Q: The target is 50S ribosomal protein L21 from Mycoplasma: MSKKEASTPNLCFEIKNKQYLCKVGDQLISDFFSDSKEGDELAFQNVLLWEDKVGNPYIPKLEVKCKVVKHIKNKKLHIIHIISQKRHRKRMGFRAKHTLLEVSEVKKLS

The starting minibinder is: SWEEDDDFLSPAEAIRVLRRYLREARARLRELERAGGGEEARELIAQYRMFIAFLEMRLARLERRLAAEQQ

Here is the predicted structure of the unmutated complex.
Amino acid sequence: MSKKEASTPNLCFEIKNKQYLCKVGDQLISDFFSDSKEGDELAFQNVLLWEDKVGNPYIPKLEVKCKVVKHIKNKKLHIIHIISQKRHRKRMGFRAKHTLLEVSEVKKLS
Amino acid sequence: SWEEDDDFLSPAEAIRVLRRYLREARARLRELERAGGGEEARELIAQYRMFIAFLEMRLARLERRLAAEQQ
Repeated sequence: MSKKEASTPNLCFEIKNKQYLCKVGDQLISDFFSDSKEGDELAFQNVLLWEDKVGNPYIPKLEVKCKVVKHIKNKKLHIIHIISQKRHRKRMGFRAKHTLLEVSEVKKLS
Repeated sequence: SWEEDDDFLSPAEAIRVLRRYLREARARLRELERAGGGEEARELIAQYRMFIAFLEMRLARLERRLAAEQQ
């Protein structure tokens, strides 16, 4: 019927123990990269699936390049019930940070 | 060359890896659904469902290719 090959994902790779199913040009919301800034380029080599190729667990000699678009802070729902409030309250605040990445390139390494 | 690179898995090897990933993803999905949960669990469940569908599609393609080559 309608062709979805242009919108069909063809890349699965891993950032910080999470797998992302996407294609080049997609934007992803990842865990926070505190040492990066907007415009920085990040490279990831844990590529599980690329086009028709499968890794065990990762495809050798591949690299996914991503550009840092910005850092974002998600709103969190505050269910304020008790618990070690002295320390956990500070940590809960920082858990809301994320980094928006754009997948720019999949590159084969020699 | 990358066209003749022996580092890539054969179709039969790729099928075995995809079947393993499928078993693992399905098991994890069942655990998440059983635990129930909040917003994070729902998002993770959706991600695993999408990943499973992707794996099933790739597996079906490889299986058809292998069956055709054996005939």

A: All structures and binding outcomes here are predictions, with no measurements behind them.

Q: The first candidate mutates phenylalanine 54 to isoleucine in the binder's second helix, where the ring rests on the target's Leu21 and Leu49. What does that do to binding?

A: It impairs predicted binding, so the start remains the working design. No reliable pose emerges, but isoleucine may be too small to cover those hydrophobic strand residues.

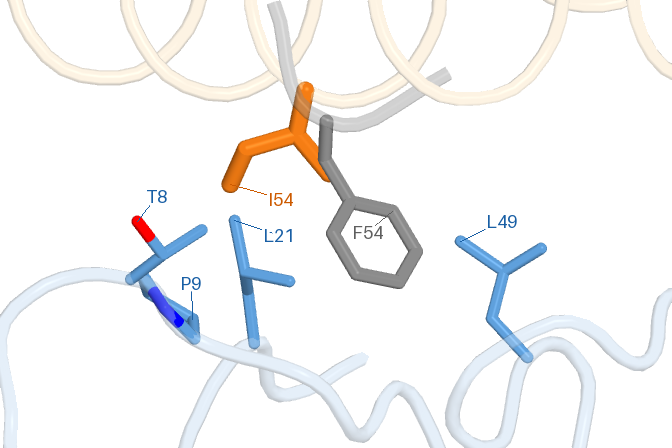
Phenylalanine 54 (gray) to isoleucine (orange), with target Thr8, Pro9, Leu21 and Leu49 in blue. Only one of the repeated predictions is pictured each time, with dashes for its possible hydrogen bonds; the discussion ignores those that don't recur across predictions.

Q: In the same helix, Arg58 hydrogen-bonds to the backbone of target Glu51. Is arginine 58 to threonine an improvement or a regression?

A: A predicted improvement, and it becomes the working design. Threonine only grazes Glu51, so contacts don't explain the gain; perhaps a short side chain fits more easily beside this target loop.

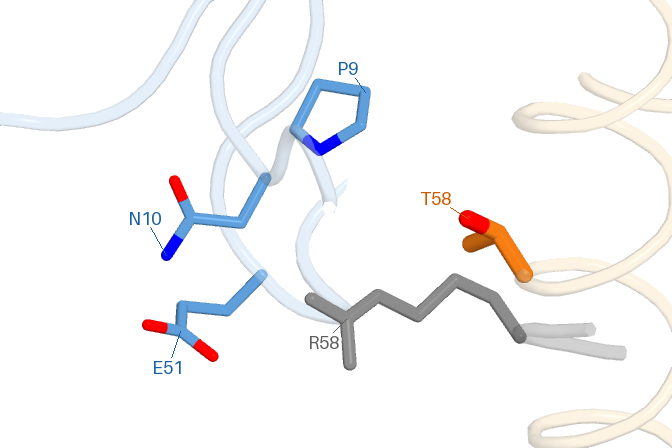
Arginine 58 to threonine, with target Pro9, Asn10 and Glu51.

Q: Should I prioritize leucine 44 to isoleucine with methionine 50 to glycine? In the second helix, Leu44 brushes target His78 and Ile79, and Met50 brushes target Leu21.

A: There's no particular reason to; computed binding is about level, and neither is kept. Ile44 has no stable contact and Gly50 still skims Leu21, suggesting the old side chains contribute little.

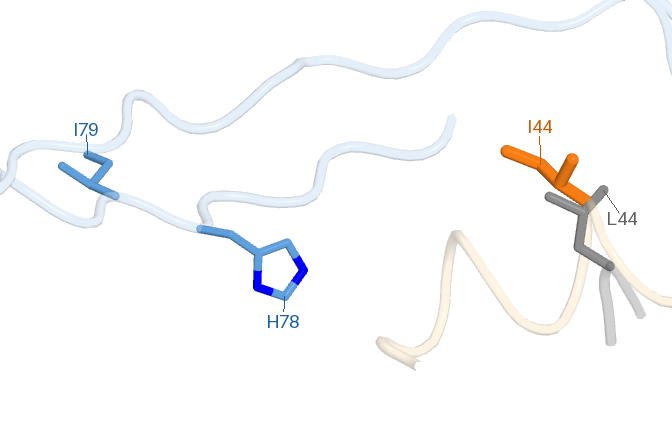
Leucine 44 to isoleucine, with target His78 and Ile79.

Q: Asp7, in the binder's opening loop, lies against target Lys61 and forms a salt bridge with it. Does aspartate 7 to serine weaken or strengthen the grip?

A: Neither; the modelled grip is essentially unchanged, and Asp7 stays. Serine loses the bridge and just reaches target Pro60 and Lys61. Water may compete with this charge pair, limiting its worth.

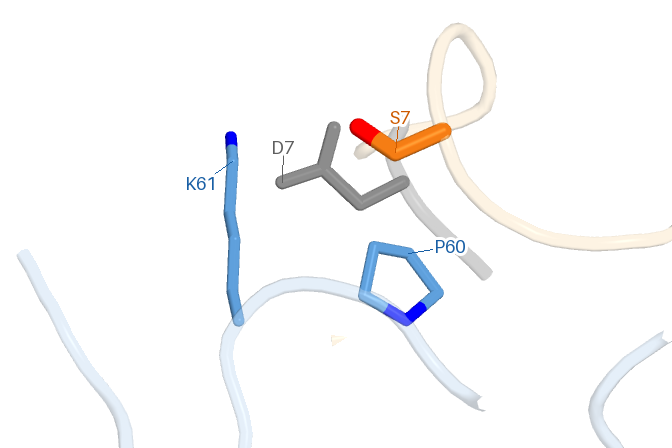
Aspartate 7 to serine, with target Pro60 and Lys61.

Q: Met57, in the second helix, lightly touches target Thr8. Is methionine 57 to arginine going to bind worse?

A: No, it's predicted to bind better, and it carries forward. Arg57 hydrogen-bonds to the backbone of target Pro9, while binder Met50 settles on target Leu21 and binder Phe54 on target Leu11. A long hydrogen-bond donor probably helps secure this target loop.

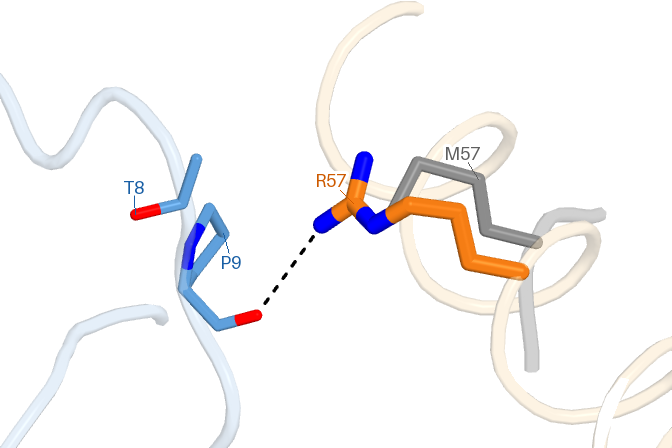
Methionine 57 to arginine, with target Thr8 and Pro9.

Q: Binder Phe54 now covers target Asn10, Leu11, Leu21 and Leu49. How does phenylalanine 54 to isoleucine affect binding in this setting?

A: It impairs computed binding, so Phe54 stays. The pose shifts, and isoleucine meets target Thr8, Pro9, Leu21 and Leu49 but leaves Asn10 and Leu11. A branched side chain seems a poor substitute for the broad ring.

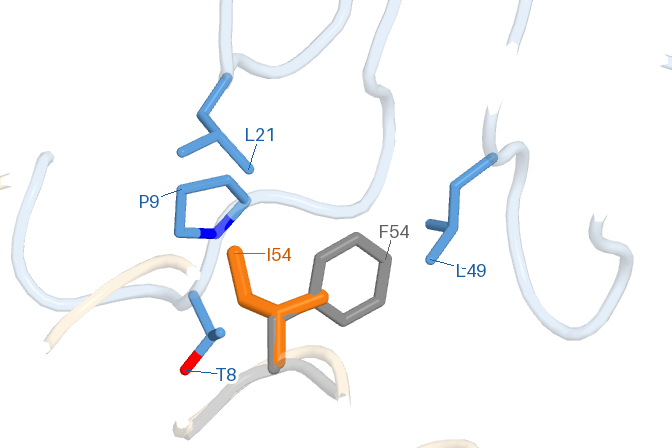
Phenylalanine 54 to isoleucine, the old binder overlaid on the new pose, with target Thr8, Pro9, Leu21 and Leu49.

Q: Take tryptophan 2 to tyrosine, glutamate 3 to tryptophan, glutamine 47 to tyrosine and threonine 58 to arginine. In the binder's loop, Trp2 rests on target Trp50, Leu62 and Val106 through Lys108, and Glu3 grazes target Lys53. In the second helix, Gln47 meets target Met1, and Thr58 skims target Glu51 and Asp52. Improvement or regression?

A: A large predicted regression, so none is kept. In a shifted pose, Trp3 takes over much of Trp2's site, leaving Tyr2 brushing Lys108. Tyr47 bonds to the target backbone at Gln19 and Leu21, and Arg58 bonds to Glu51 and pairs with Asp52. Undoing the helpful threonine plausibly contributes, though no mutation is isolated.

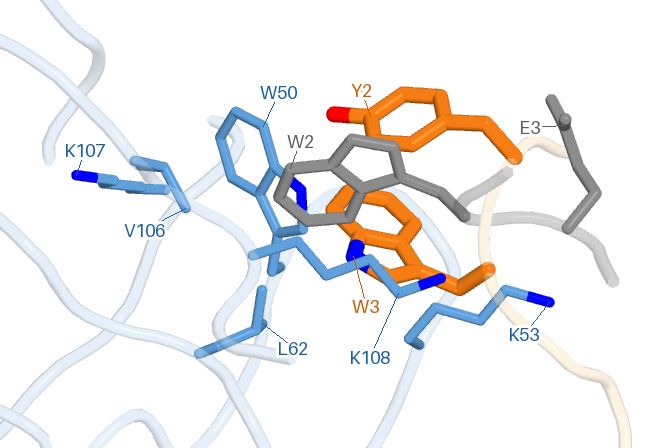
Tryptophan 2 to tyrosine and glutamate 3 to tryptophan, with target Trp50, Leu62 and Lys108.

Q: Leu9, in the binder's loop, sits lightly against target Val54, Gly55 and Asn56. Should I prioritize leucine 9 to tyrosine?

A: No, expected binding falls sharply, and Leu9 stays. The pose is too uncertain to read, but a bulky, more polar ring may not fit against that target loop.

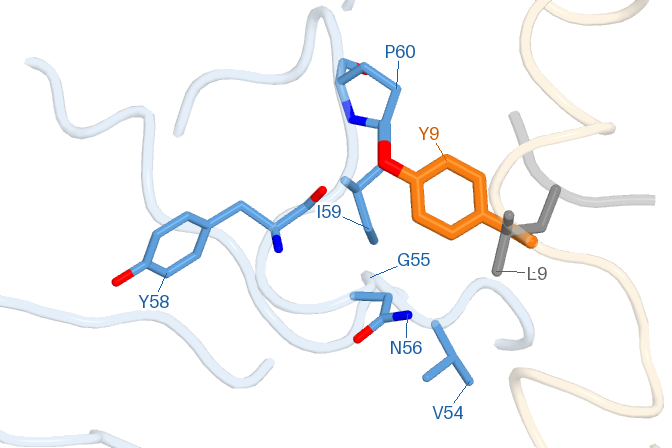
Leucine 9 to tyrosine, with target Val54, Gly55 and Asn56.

Q: Another candidate combines phenylalanine 8 to glutamate, glutamine 47 to arginine, phenylalanine 54 to methionine and leucine 62 to phenylalanine. The binder's loop residue Phe8 lies on target Lys53 and Ile59, its second-helix Leu62 meets target Asp52, and the others sit as before. Does the grip weaken or strengthen?

A: The modelled grip weakens greatly, and the working design stands. Glu8 pairs with Lys53, Arg47 grazes target Leu21, Met54 holds only target Asn10 and Leu49, and Phe62 reaches target Val54. Binder Trp2 also loses packing. Removing both original rings is a likely cause, though the effects can't be separated.

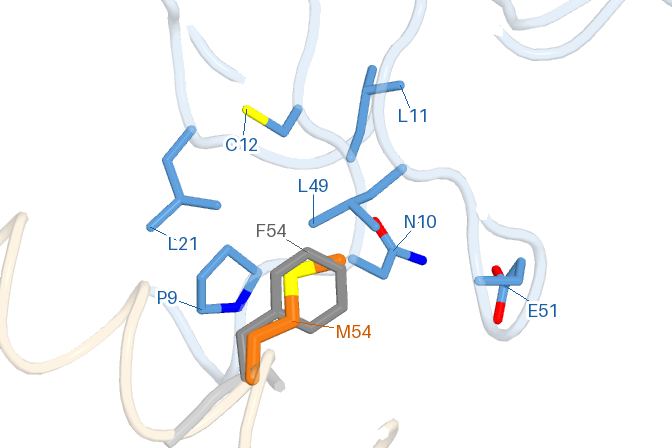
Phenylalanine 54 to methionine, with target Asn10, Leu11, Leu21 and Leu49.

Q: Tyr21, in the binder's first helix, skims target Leu48, Leu49, Gly55 and Pro57. Will tyrosine 21 to arginine bind worse when paired with leucine 62 to phenylalanine, beside target Asp52?

A: Yes, worse by prediction, so both are dropped. Arg21 bonds to the backbones of Gly55 and Pro57, and Phe62 covers target Asp52 and Val54, but binder Trp2 loses packing. The new bonds may not repay the cost of partly burying a charge.

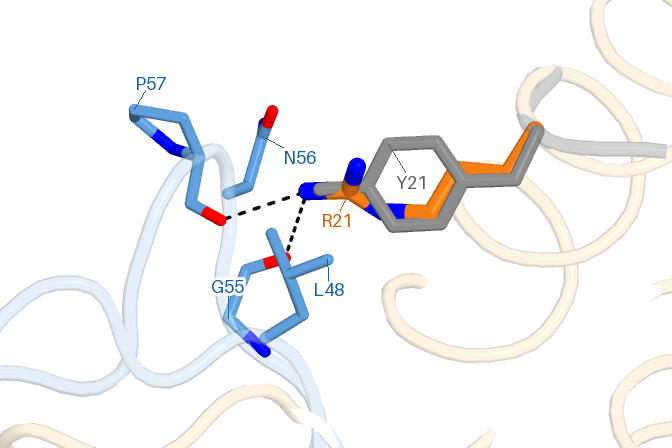
Tyrosine 21 to arginine, the old binder overlaid on the new pose, with target Leu48, Gly55 and Pro57.

Q: What about tryptophan 2 to proline, aspartate 7 to glutamate, tyrosine 21 to arginine and leucine 62 to lysine? Binder Asp7 rests on target Pro60 and pairs with Lys61; the others sit as described.

A: They impair predicted binding, and none carries forward. Arg21 makes the same backbone bonds and Lys62 bonds to the backbone of target Asp52. However, Pro2 and Glu7 have no lasting contact and binder Phe8 loses its packing, so a loosened opening loop may be responsible.

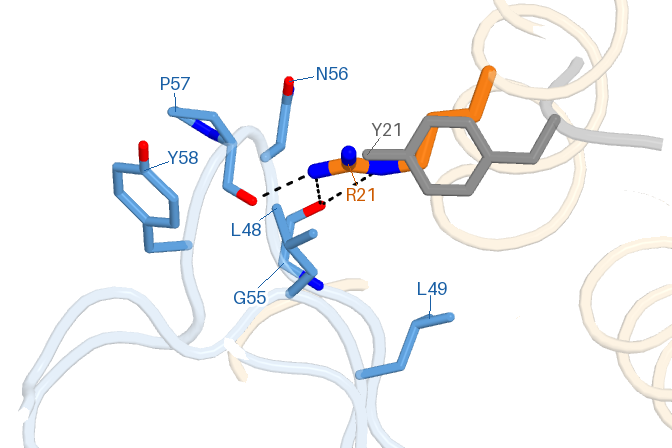
Tyrosine 21 to arginine, with target Leu48, Leu49, Gly55 and Pro57.

Q: In the second helix, Arg57 bonds to target Pro9, and Arg61 forms a salt bridge with target Asp52. Is arginine 57 to lysine with arginine 61 to asparagine an improvement or a regression?

A: A computed improvement, and both join the working design. Lys57 merely brushes target Thr8, but Asn61 hydrogen-bonds to Asp52. Binder Thr58 closes onto Asp52 and binder Phe51 onto target Leu21, while binder Arg65 moves away from the like-charged target Lys53. The shorter asparagine may allow closer seating, though neither mutation appears alone.

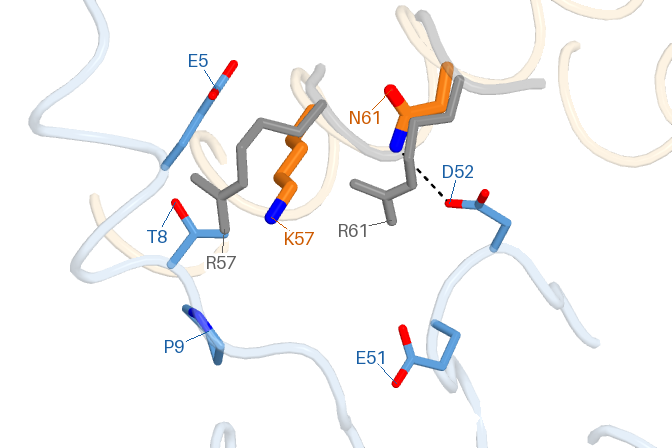
Arginine 61 to asparagine and arginine 57 to lysine, with target Thr8, Pro9 and Asp52.

Q: Binder Leu9 now rests on target Val54. Does leucine 9 to valine deserve priority?

A: No, predicted binding falls, so leucine stays. Valine only grazes target Val54 and Asn56, binder Glu13 replaces Arg20 in bonding to Asn56, and some packing elsewhere is lost. With tyrosine also disfavored, the site seems to suit leucine's intermediate size.

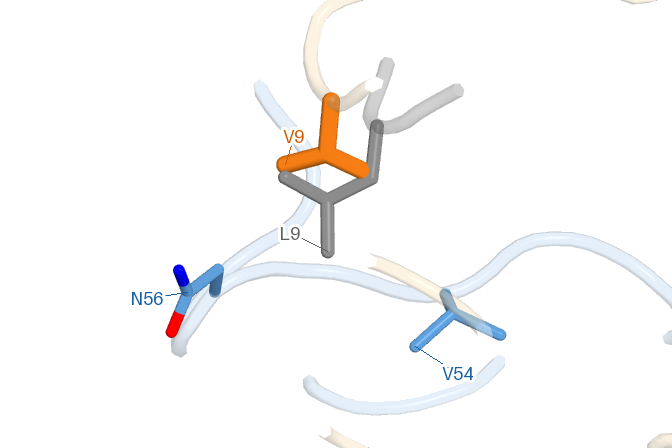
Leucine 9 to valine, the old binder overlaid on the new pose, with target Val54 and Asn56.

Q: Consider aspartate 6 to proline in the loop, plus leucine 44 to glutamate, lysine 57 to arginine and leucine 62 to valine. Binder Asp6 and Leu44 have no stable contact, Lys57 brushes target Thr8, and binder Leu62 skims target Asp52 and Val54. Is the grip weaker or stronger?

A: Stronger, as modelled, and all four carry forward. Arg57 lies against Thr8 and regains the backbone bond to target Pro9. Pro6 and Glu44 make no steady contact, and Val62 grazes Asp52. Binder Phe51 and Leu55 gain packing on target Leu49, and binder Tyr21 on Val54. Arginine's bond may help, but the credit belongs to the group.

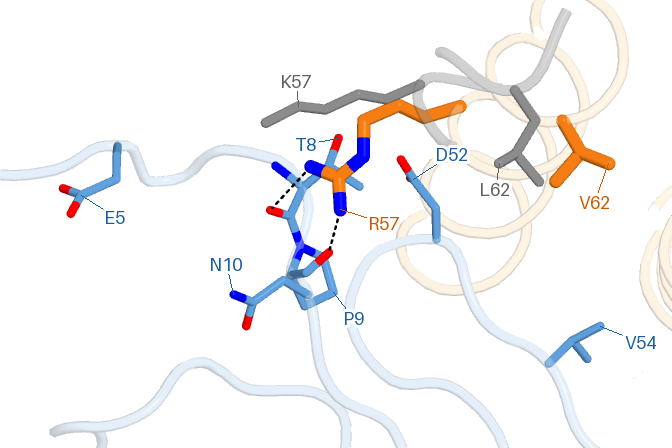
Lysine 57 to arginine and leucine 62 to valine, with target Thr8, Pro9, Asp52 and Val54.

Q: Binder Phe54 now spans target Pro9, Asn10, Leu11 and Leu49. Is phenylalanine 54 to glutamine going to bind worse?

A: Yes, it's predicted to bind far worse and is dropped. Glutamine rests only on target Leu21, and binder Arg57 loses its backbone bond. A polar amide probably suits this largely hydrophobic patch poorly.

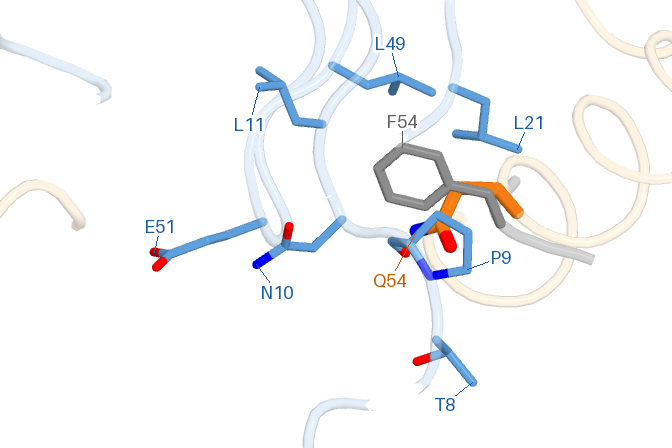
Phenylalanine 54 to glutamine, with target Pro9, Leu11, Leu21 and Leu49.

Q: Ala14, in the first helix, grazes target Val54, while Phe51, in the second, lies on target Leu21 and Leu49. What do alanine 14 to glutamate and phenylalanine 51 to valine do to binding?

A: They severely impair computed binding, so neither stays. Glu14 pairs with target Lys53 and bonds to Val54's backbone, but binder Leu9 and Tyr21 lose their hold on Val54, and Val51 scarcely reaches Leu21. Lost hydrophobic packing at either site could explain it.

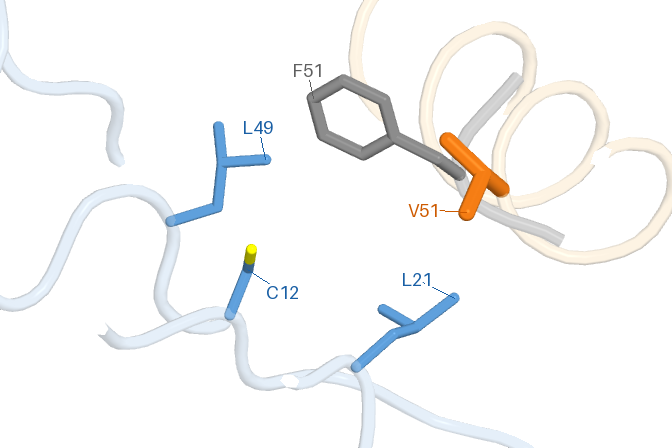
Phenylalanine 51 to valine, with target Cys12, Leu21 and Leu49.

Q: Ala53, in the second helix, has no lasting target contact. Is alanine 53 to methionine an improvement or a regression?

A: Neither; it's predicted to perform on par, and alanine stays. Methionine finds no stable contact either, which probably explains the tie.

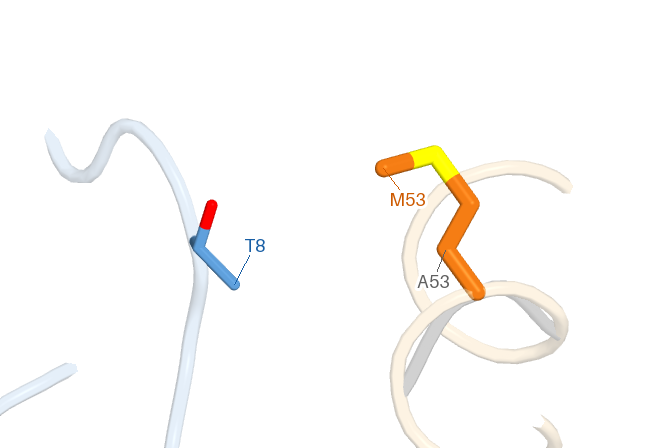
Alanine 53 to methionine, with target Thr8.

Q: Which design ranks best overall?

A: The current working design, which differs from the start by Pro6, Glu44, Arg57, Thr58, Asn61 and Val62. It is predicted to bind far better, with a confidently modelled interface: SWEEDPDFLSPAEAIRVLRRYLREARARLRELERAGGGEEAREEIAQYRMFIAFLERTLANVERRLAAEQQ

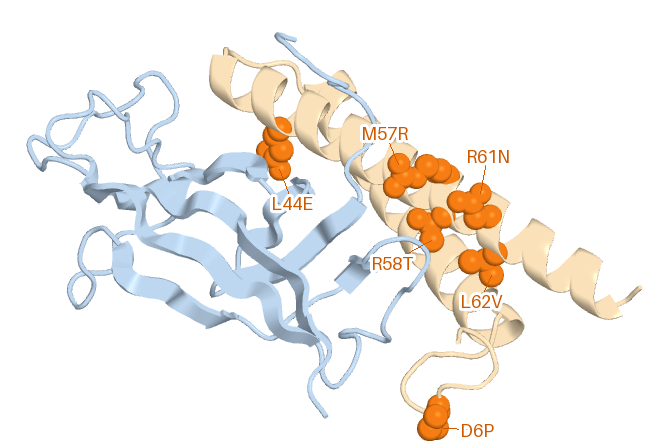
The final complex, with the target pale blue, the binder pale orange and side chains that differ from the start as orange spheres.

Q: What does this target want from a binder?

A: The predictions favor a hydrophobic core over the target's strands. Binder Phe54 is the clearest case, outranking isoleucine and glutamine, with Phe51 and Leu55 joining it on target Leu49. Against the target loop at Val54, they favor leucine at binder position 9, supported by Leu18 and Tyr21.

At the polar edge, they favor binder Arg57 reaching the backbone of target Pro9, and a small threonine at 58 beside target Asp52. Binder Asn61 fits there too, though the evidence for it, as for Phe8, Tyr21 and Phe51, comes from combined mutations. Binder positions 7, 44, 50 and 53 appear tolerant.

The predictions argue against removing the ring at 54, enlarging or shrinking Leu9, placing arginine at 58, and trading hydrophobic packing for extra salt bridges or hydrogen bonds.